Minibinder design against an Ignavibacteriota 4a-hydroxytetrahydrobiopterin dehydratase

A loop tryptophan, the only one in the site, marked one edge of the binding surface on this 4a-hydroxytetrahydrobiopterin dehydratase from Ignavibacteriota. Beside it lay a strand and the largely hydrophobic face of a helix. All structures and outcomes here were computed, not measured, so every statement about binding is a computational prediction.

Target sequence: MSLLDKSELDKYSTEIKGWDFFDKKIFKEFVFKNFSDALSFTLQVGIESEKKDHHPDICLHSWNKVNITLSTHSQGGITKKDIELAKIIDEL

Starting binder, with three helices and 67 residues: MSRRFDEIARRFEEIYRRAMEEGIDPEEIQEQIAKVAMKARSYEEARELLEELAEEYEEEIERRRRR

This is the structural model for those sequences.
Amino acid sequence: MSLLDKSELDKYSTEIKGWDFFDKKIFKEFVFKNFSDALSFTLQVGIESEKKDHHPDICLHSWNKVNITLSTHSQGGITKKDIELAKIIDEL
Amino acid sequence: MSRRFDEIARRFEEIYRRAMEEGIDPEEIQEQIAKVAMKARSYEEARELLEELAEEYEEEIERRRRR
Repeated sequence: MSLLDKSELDKYSTEIKGWDFFDKKIFKEFVFKNFSDALSFTLQVGIESEKKDHHPDICLHSWNKVNITLSTHSQGGITKKDIELAKIIDEL
Repeated sequence: MSRRFDEIARRFEEIYRRAMEEGIDPEEIQEQIAKVAMKARSYEEARELLEELAEEYEEEIERRRRR
């Protein structure tokens, strides 16, 4: 597993819509109708991350908002693991 | 089913409302919930941990209200 180069990052930024690519990380803010949906999403992300052995930063905040931040710390940037998990998270 | 957390989520909605009345910071509650999500390895474990967390907050809220 290796760091994505600029060409790969540009390609993936069009494949996974709504994710911000910045500072060797990718982020997306999810906004839900209510707290129950935000909570359920938070827990689903945690469980899928455990299945993939790849763990985002999960920030449940402001009642109904969940910010997800992905990076590969061992590589110091963004890898395919980050992209693949982002795609899974978008389908929850 | 996505509804398996509805009951505990409604419980936390009530906890959140009561916490504000008793001077407990609601954002701290949300932070503790996120810690459970990062630790839990299954839906059953997540539910158990959230039930424990809910009990802790409900007890603290009740103690503050009775003073």

At the start, the binder's first helix lay across the target's Phe35, Ser36, Leu43 and Trp63. Its second ran from the stretch between target Leu60 and Trp63 to Thr42 and Leu43, and its third met target Leu43, Gln44 and Ile47. Each round mutated the template, meaning the best design so far, and was judged against it. All mutations were in the binder.

Round 1, E13F+Y43V, ranked far lower than the starting design, which remained the template. Binder Glu13 had rested against target Phe35 and Trp63, and binder Tyr43, on the third helix, against Gln44 and Ile47. The variant could not be placed reliably on the target. A bulky ring may have crowded the first site, or valine may have been too short for the second, but the pair could not be separated.

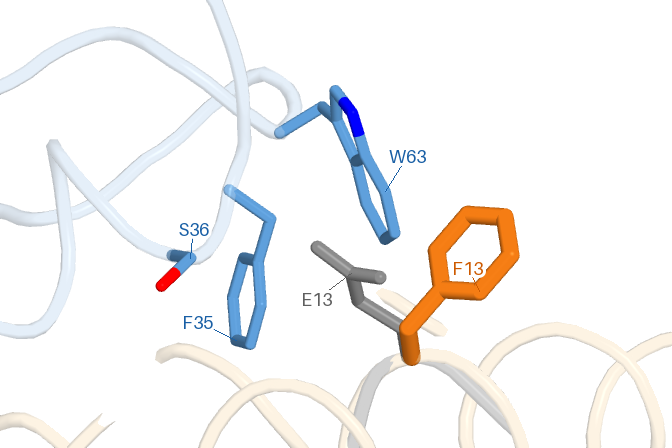
E13F laid onto the template's pose near target Phe35, Ser36 and Trp63, with the old side chain gray, the new one orange and target residues blue. Throughout, dashed lines are the polar contacts of just the one model drawn; only those that persist from model to model count as bonds in the text.

In round 2, E27D+Q30S gave stronger predicted binding and became the template. On the binder's second helix, Glu27 had hydrogen-bonded to the backbone of target Ser62, while Gln30 had touched Leu60 and His61 and bonded to the backbone of Ser62 and Trp63. Afterwards Asp27 held no persistent contact, Ser30 kept only Leu60, and binder Tyr16 gained target Phe35. Shorter side chains perhaps let the helices settle better despite the lost hydrogen bonds, though neither mutation was tested alone.

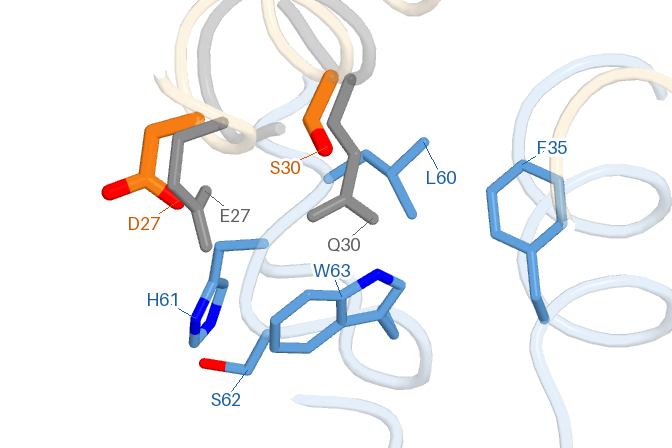
E27D+Q30S with target Phe35, Leu60, His61, Ser62 and Trp63.

The predicted effect of M20K in round 3 was negative, and it was dropped. Binder Met20, late in the first helix, had grazed target Trp63, whereas lysine made no lasting contact. An uncharged side chain probably suited the edge of that indole ring better.

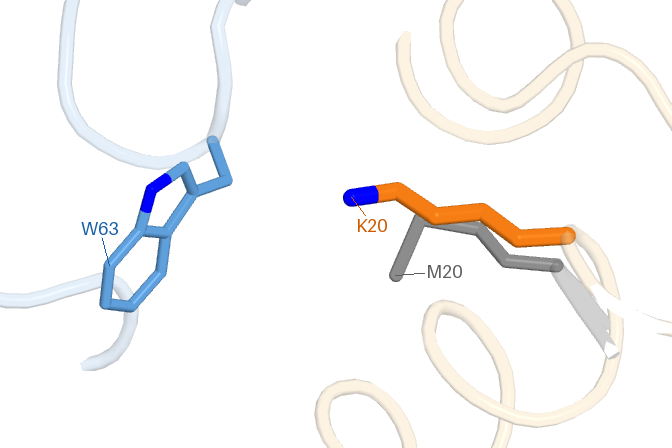
M20K beside target Trp63.

Round 4 tried A37G, which underperformed in silico and was set aside. The methyl group of binder Ala37, on the second helix, had sat against target Thr42 and Leu43. Glycine only brushed Leu43 and Gly46. It likely left a small gap, and it also tends to make a helix less stable.

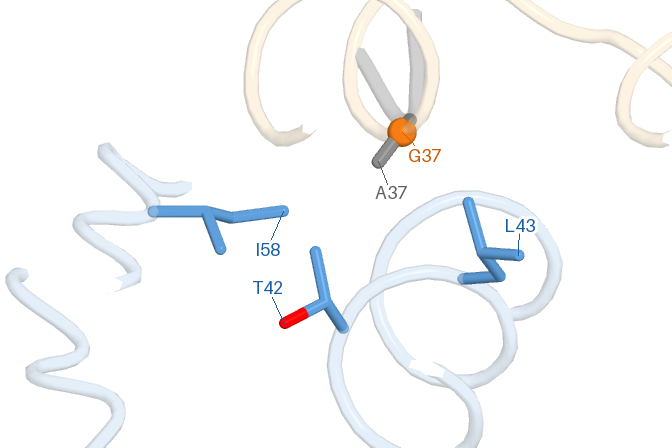
A37G with target Thr42, Leu43 and Ile58.

A46F, in round 5, was a far poorer predicted binder and was discarded. Binder Ala46 on the third helix had only lightly touched target Leu43, and with phenylalanine no dependable complex emerged. That light contact apparently did not mean there was room for a ring.

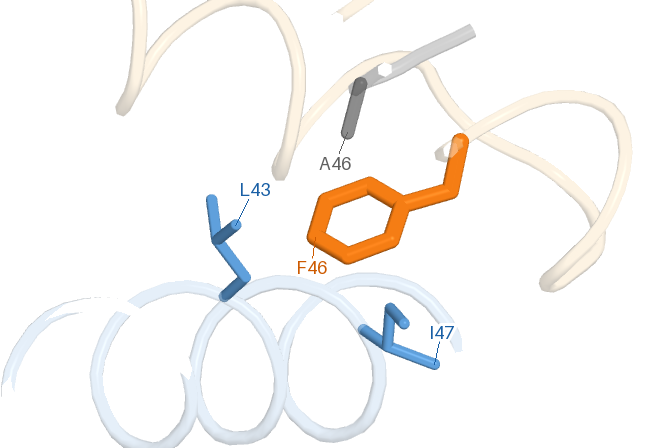
A46F near target Leu43 and Ile47.

With F5L in round 6, predicted binding was weaker and the template stood. Binder Phe5, early in the first helix, had leaned on target Leu43, while leucine met Leu39 and Ser40 instead. The replacement was still hydrophobic, so the loss suggested that the ring's reach toward Leu43 mattered.

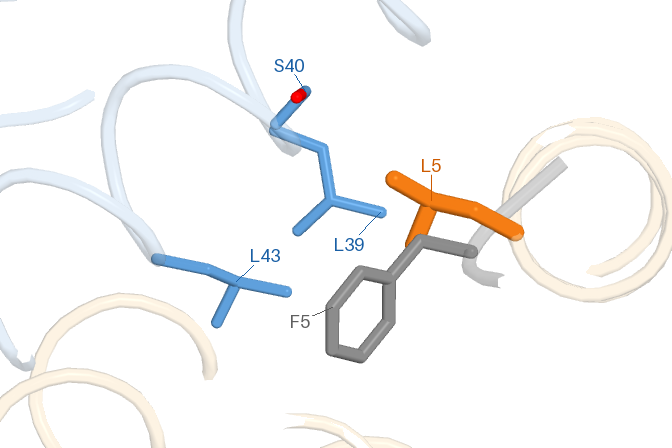
F5L with target Leu39, Ser40 and Leu43.

Round 7, L50Y, ranked much lower and was not kept. Binder Leu50 on the third helix had made a nonpolar contact with target Leu43, and the tyrosine variant had no trustworthy binding mode. A longer, rigid side chain with a polar tip may not have fitted there.

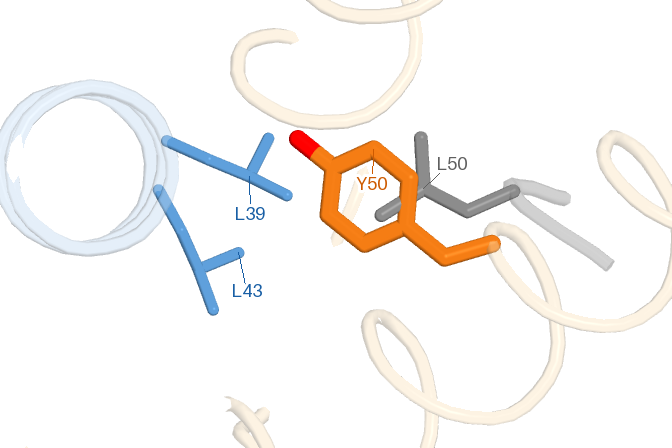
L50Y near target Leu39 and Leu43.

I8M+A37M underperformed badly in silico in round 8 and was also dropped. Binder Ile8 on the first helix had just reached target Leu39, and Ala37 had fitted against Thr42 and Leu43. The double mutant could not be docked with confidence. Crowding at position 37 was a plausible cause, although I8M may have contributed.

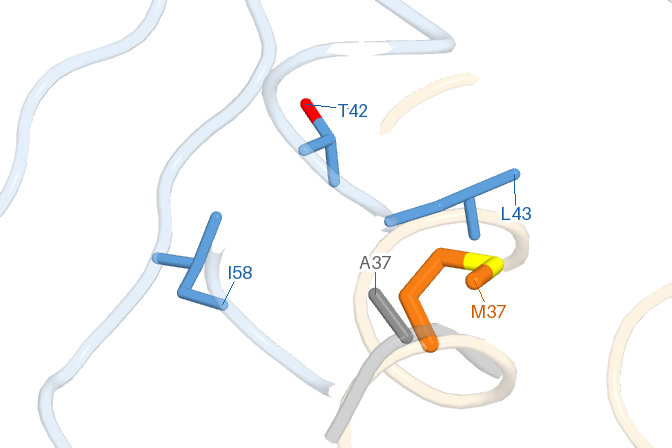
A37M laid onto the template's pose, with target Thr42, Leu43 and Ile58.

In round 9, Y43G had a strongly negative predicted effect, leaving the template unchanged. Binder Tyr43 had covered target Ile47, and without its side chain the model found no convincing arrangement. Glycine removed a broad surface for that isoleucine and may also have loosened the start of the third helix.

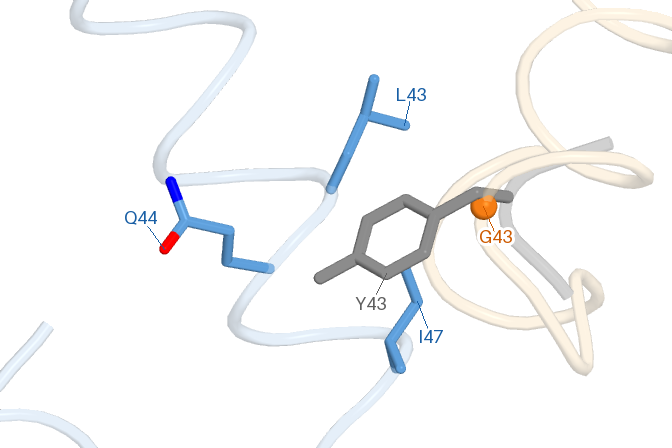
Y43G with target Leu43, Gln44 and Ile47.

Y57W, in round 10, outperformed the template in silico and replaced it. Neither tyrosine nor tryptophan at this position on the binder's third helix held a contact with the target. Elsewhere, binder Asp27 gained target His61 and a hydrogen bond to the Ser62 backbone, and binder Ala34 gained Ile58. The effect seemed indirect, perhaps an adjustment within the bundle that repositioned the second helix.

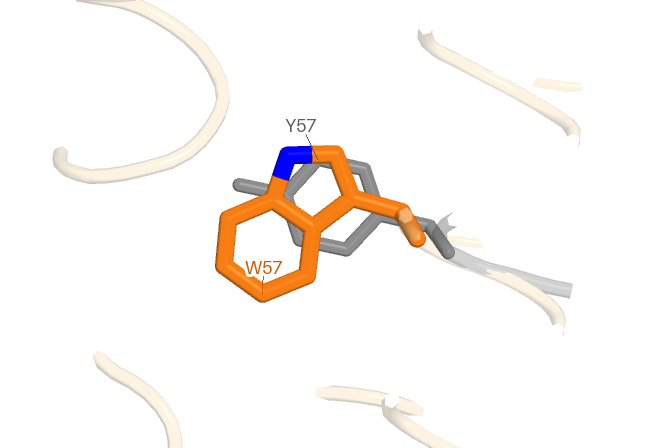
Y57W, with no target residue close enough to be drawn.

Round 11 introduced D6K, which made predicted binding much weaker and was rejected. Aspartate and lysine at this first-helix position both only skimmed target Ser36, but binder Arg41 lost its distant contact with target Glu50. The charge reversal may have been unfavorable, though the local contacts did not explain so large a drop.

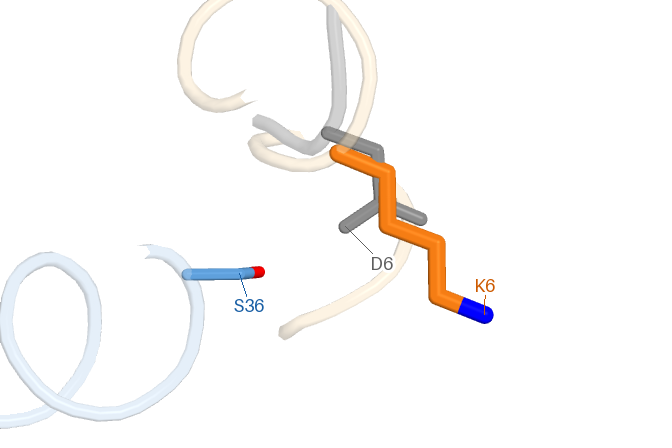
D6K beside target Ser36.

A37Q+R41I ranked far lower in round 12 and was not carried forward. Binder Ala37 had nestled against target Thr42 and Leu43, and Arg41, in the loop after the second helix, had reached target Glu50. No reliable complex was modelled for the variant. Glutamine may have been too large and polar for its slot, and isoleucine offered no charge to complement Glu50, so either could have been responsible.

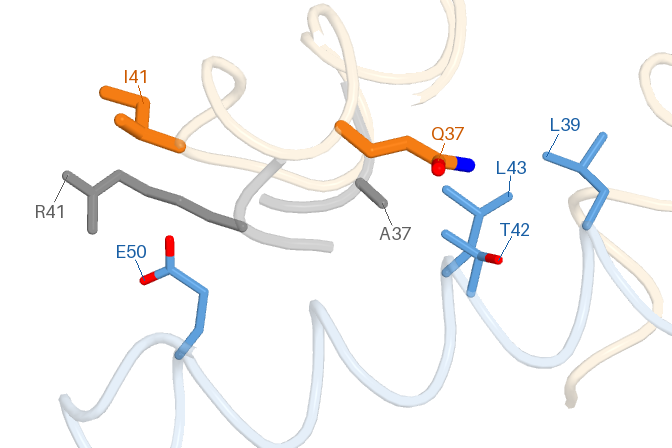
A37Q+R41I with target Leu39, Thr42, Leu43 and Glu50.

Round 13, F5H+M38V, produced a much poorer predicted binder, and the template stayed. Binder Phe5 had contacted target Leu43, and Met38 on the second helix had extended to Ile58, but the variant's placement was uncertain. Histidine is more polar than phenylalanine, and valine is shorter than methionine and less at home in a helix. Their separate costs remained unknown.

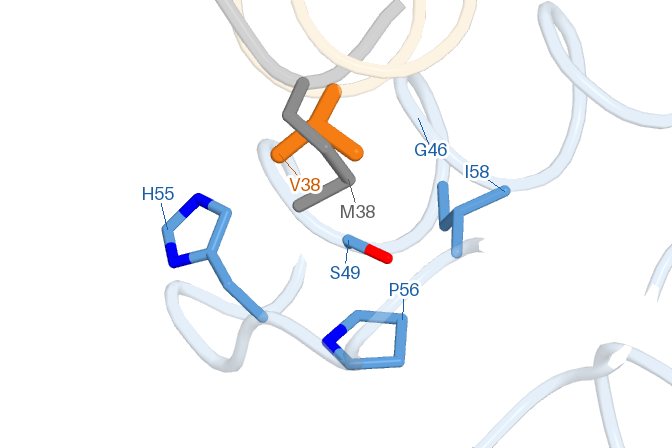
M38V laid onto the template's pose, with target Gly46, Ser49, His55, Pro56 and Ile58.

E31R left predicted binding essentially unchanged in round 14 and was not adopted. Neither side chain at this second-helix position engaged the target consistently, although binder Ala34 lost its contact with target Ile58. The position probably faced solvent, where either charge was acceptable.

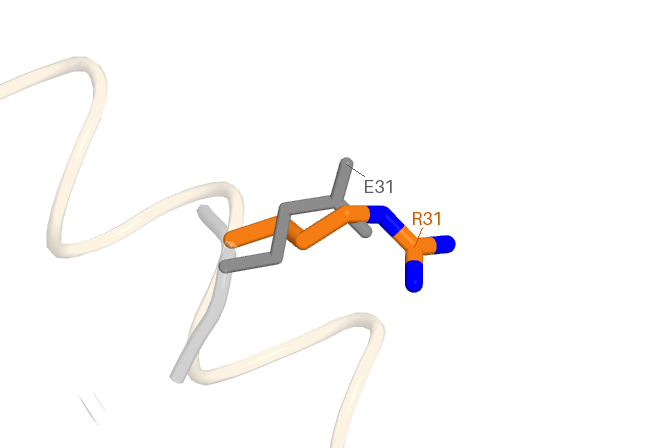
E31R, with no target residue near enough to be shown.

In round 15, Y16L ranked higher and became the template. Binder Tyr16 on the first helix had touched target Phe35, whereas leucine reached both Phe35 and Trp63. A compact aliphatic side chain may have fitted better between the two rings. Binder Ile33 also traded Phe35 for Leu39, and Met38 gained target Asp57, while binder Ala9 lost Phe35 and binder Tyr43 lost target Leu43.

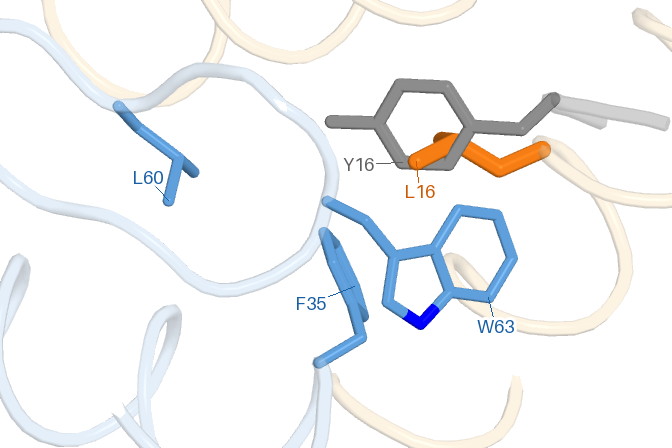
Y16L with target Phe35, Leu60 and Trp63.

The predicted effect of D27P in round 16 was sharply negative, so aspartate was retained. Binder Asp27 had lain against target His61 and hydrogen-bonded to the Ser62 backbone, and proline did neither. Binder Ala34 and Met38 also lost target Ile58 and Asp57, respectively. Since the round 2 design had improved without that hydrogen bond, proline may additionally have shifted the second helix.

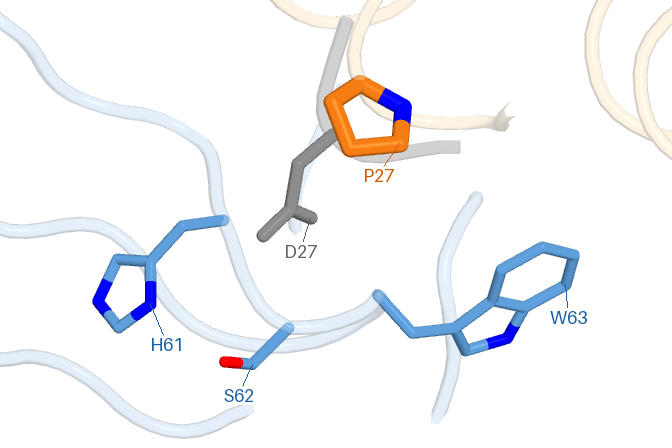
D27P with target His61, Ser62 and Trp63.

Round 17, R47Y, strengthened predicted binding and was kept. Binder Arg47 on the third helix had had no stable partner on the target, while tyrosine lay against Leu43. Binder Tyr43 regained that same leucine, Phe5 added target Leu39, Ile33 returned from Leu39 to Phe35, and Met38 lost target Asp57. The new ring probably helped by covering more of the target's hydrophobic helix face.

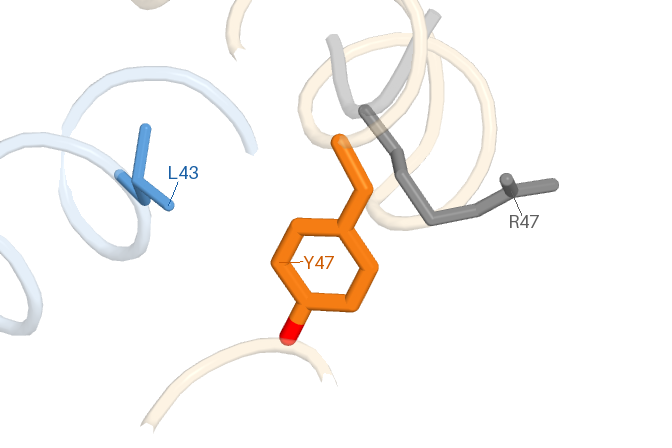
R47Y beside target Leu43.

The best design overall carried Y16L+E27D+Q30S+R47Y+Y57W. It ranked far higher than the starting design, and its interface was predicted with confidence.

Final binder sequence: MSRRFDEIARRFEEILRRAMEEGIDPDEISEQIAKVAMKARSYEEAYELLEELAEEWEEEIERRRRR

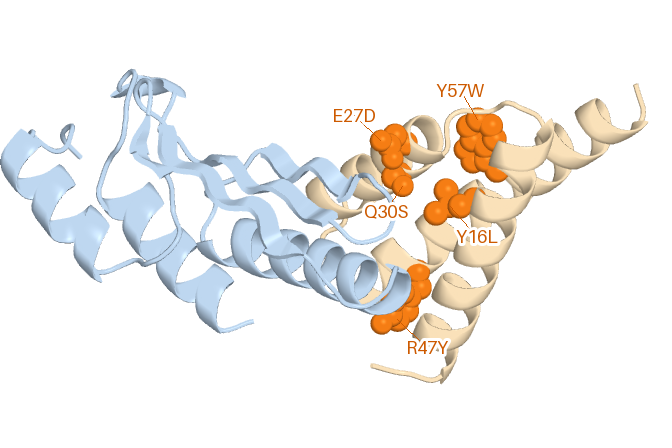
The whole final complex, with the target pale blue, the binder pale orange and side chains that differ from the start as orange spheres.

The predictions favored, above all, a close nonpolar enclosure of target Leu43, supplied by binder Phe5, Ala37, Tyr43, Tyr47 and Leu50, with Tyr43 also covering target Ile47. Size mattered at each position. Rings suited 5, 43 and 47, but ranked far lower at 46 and 50. Alanine beat glycine at 37, and both variants with larger residues there fared badly, although each carried a second mutation.

Target Phe35 and Trp63 formed another hydrophobic patch, met by binder Phe12, Glu13, Leu16, Met20 and Ile33, where the models preferred leucine to tyrosine at 16 and methionine to lysine at 20. Along the target's strand and adjoining loop, they favored the short polar pair Asp27 and Ser30, with binder Ala34 and Met38 against target Ile58. Binder Arg41 made a salt bridge to target Glu50 in the final model, though its value was never isolated, and Trp57 was favored without touching the target. The changes to avoid, by these predictions, were glycine at 37 or 43, proline at 27, lysine at 6 or 20, and extra bulk where the binder already sat close to the target's Leu43.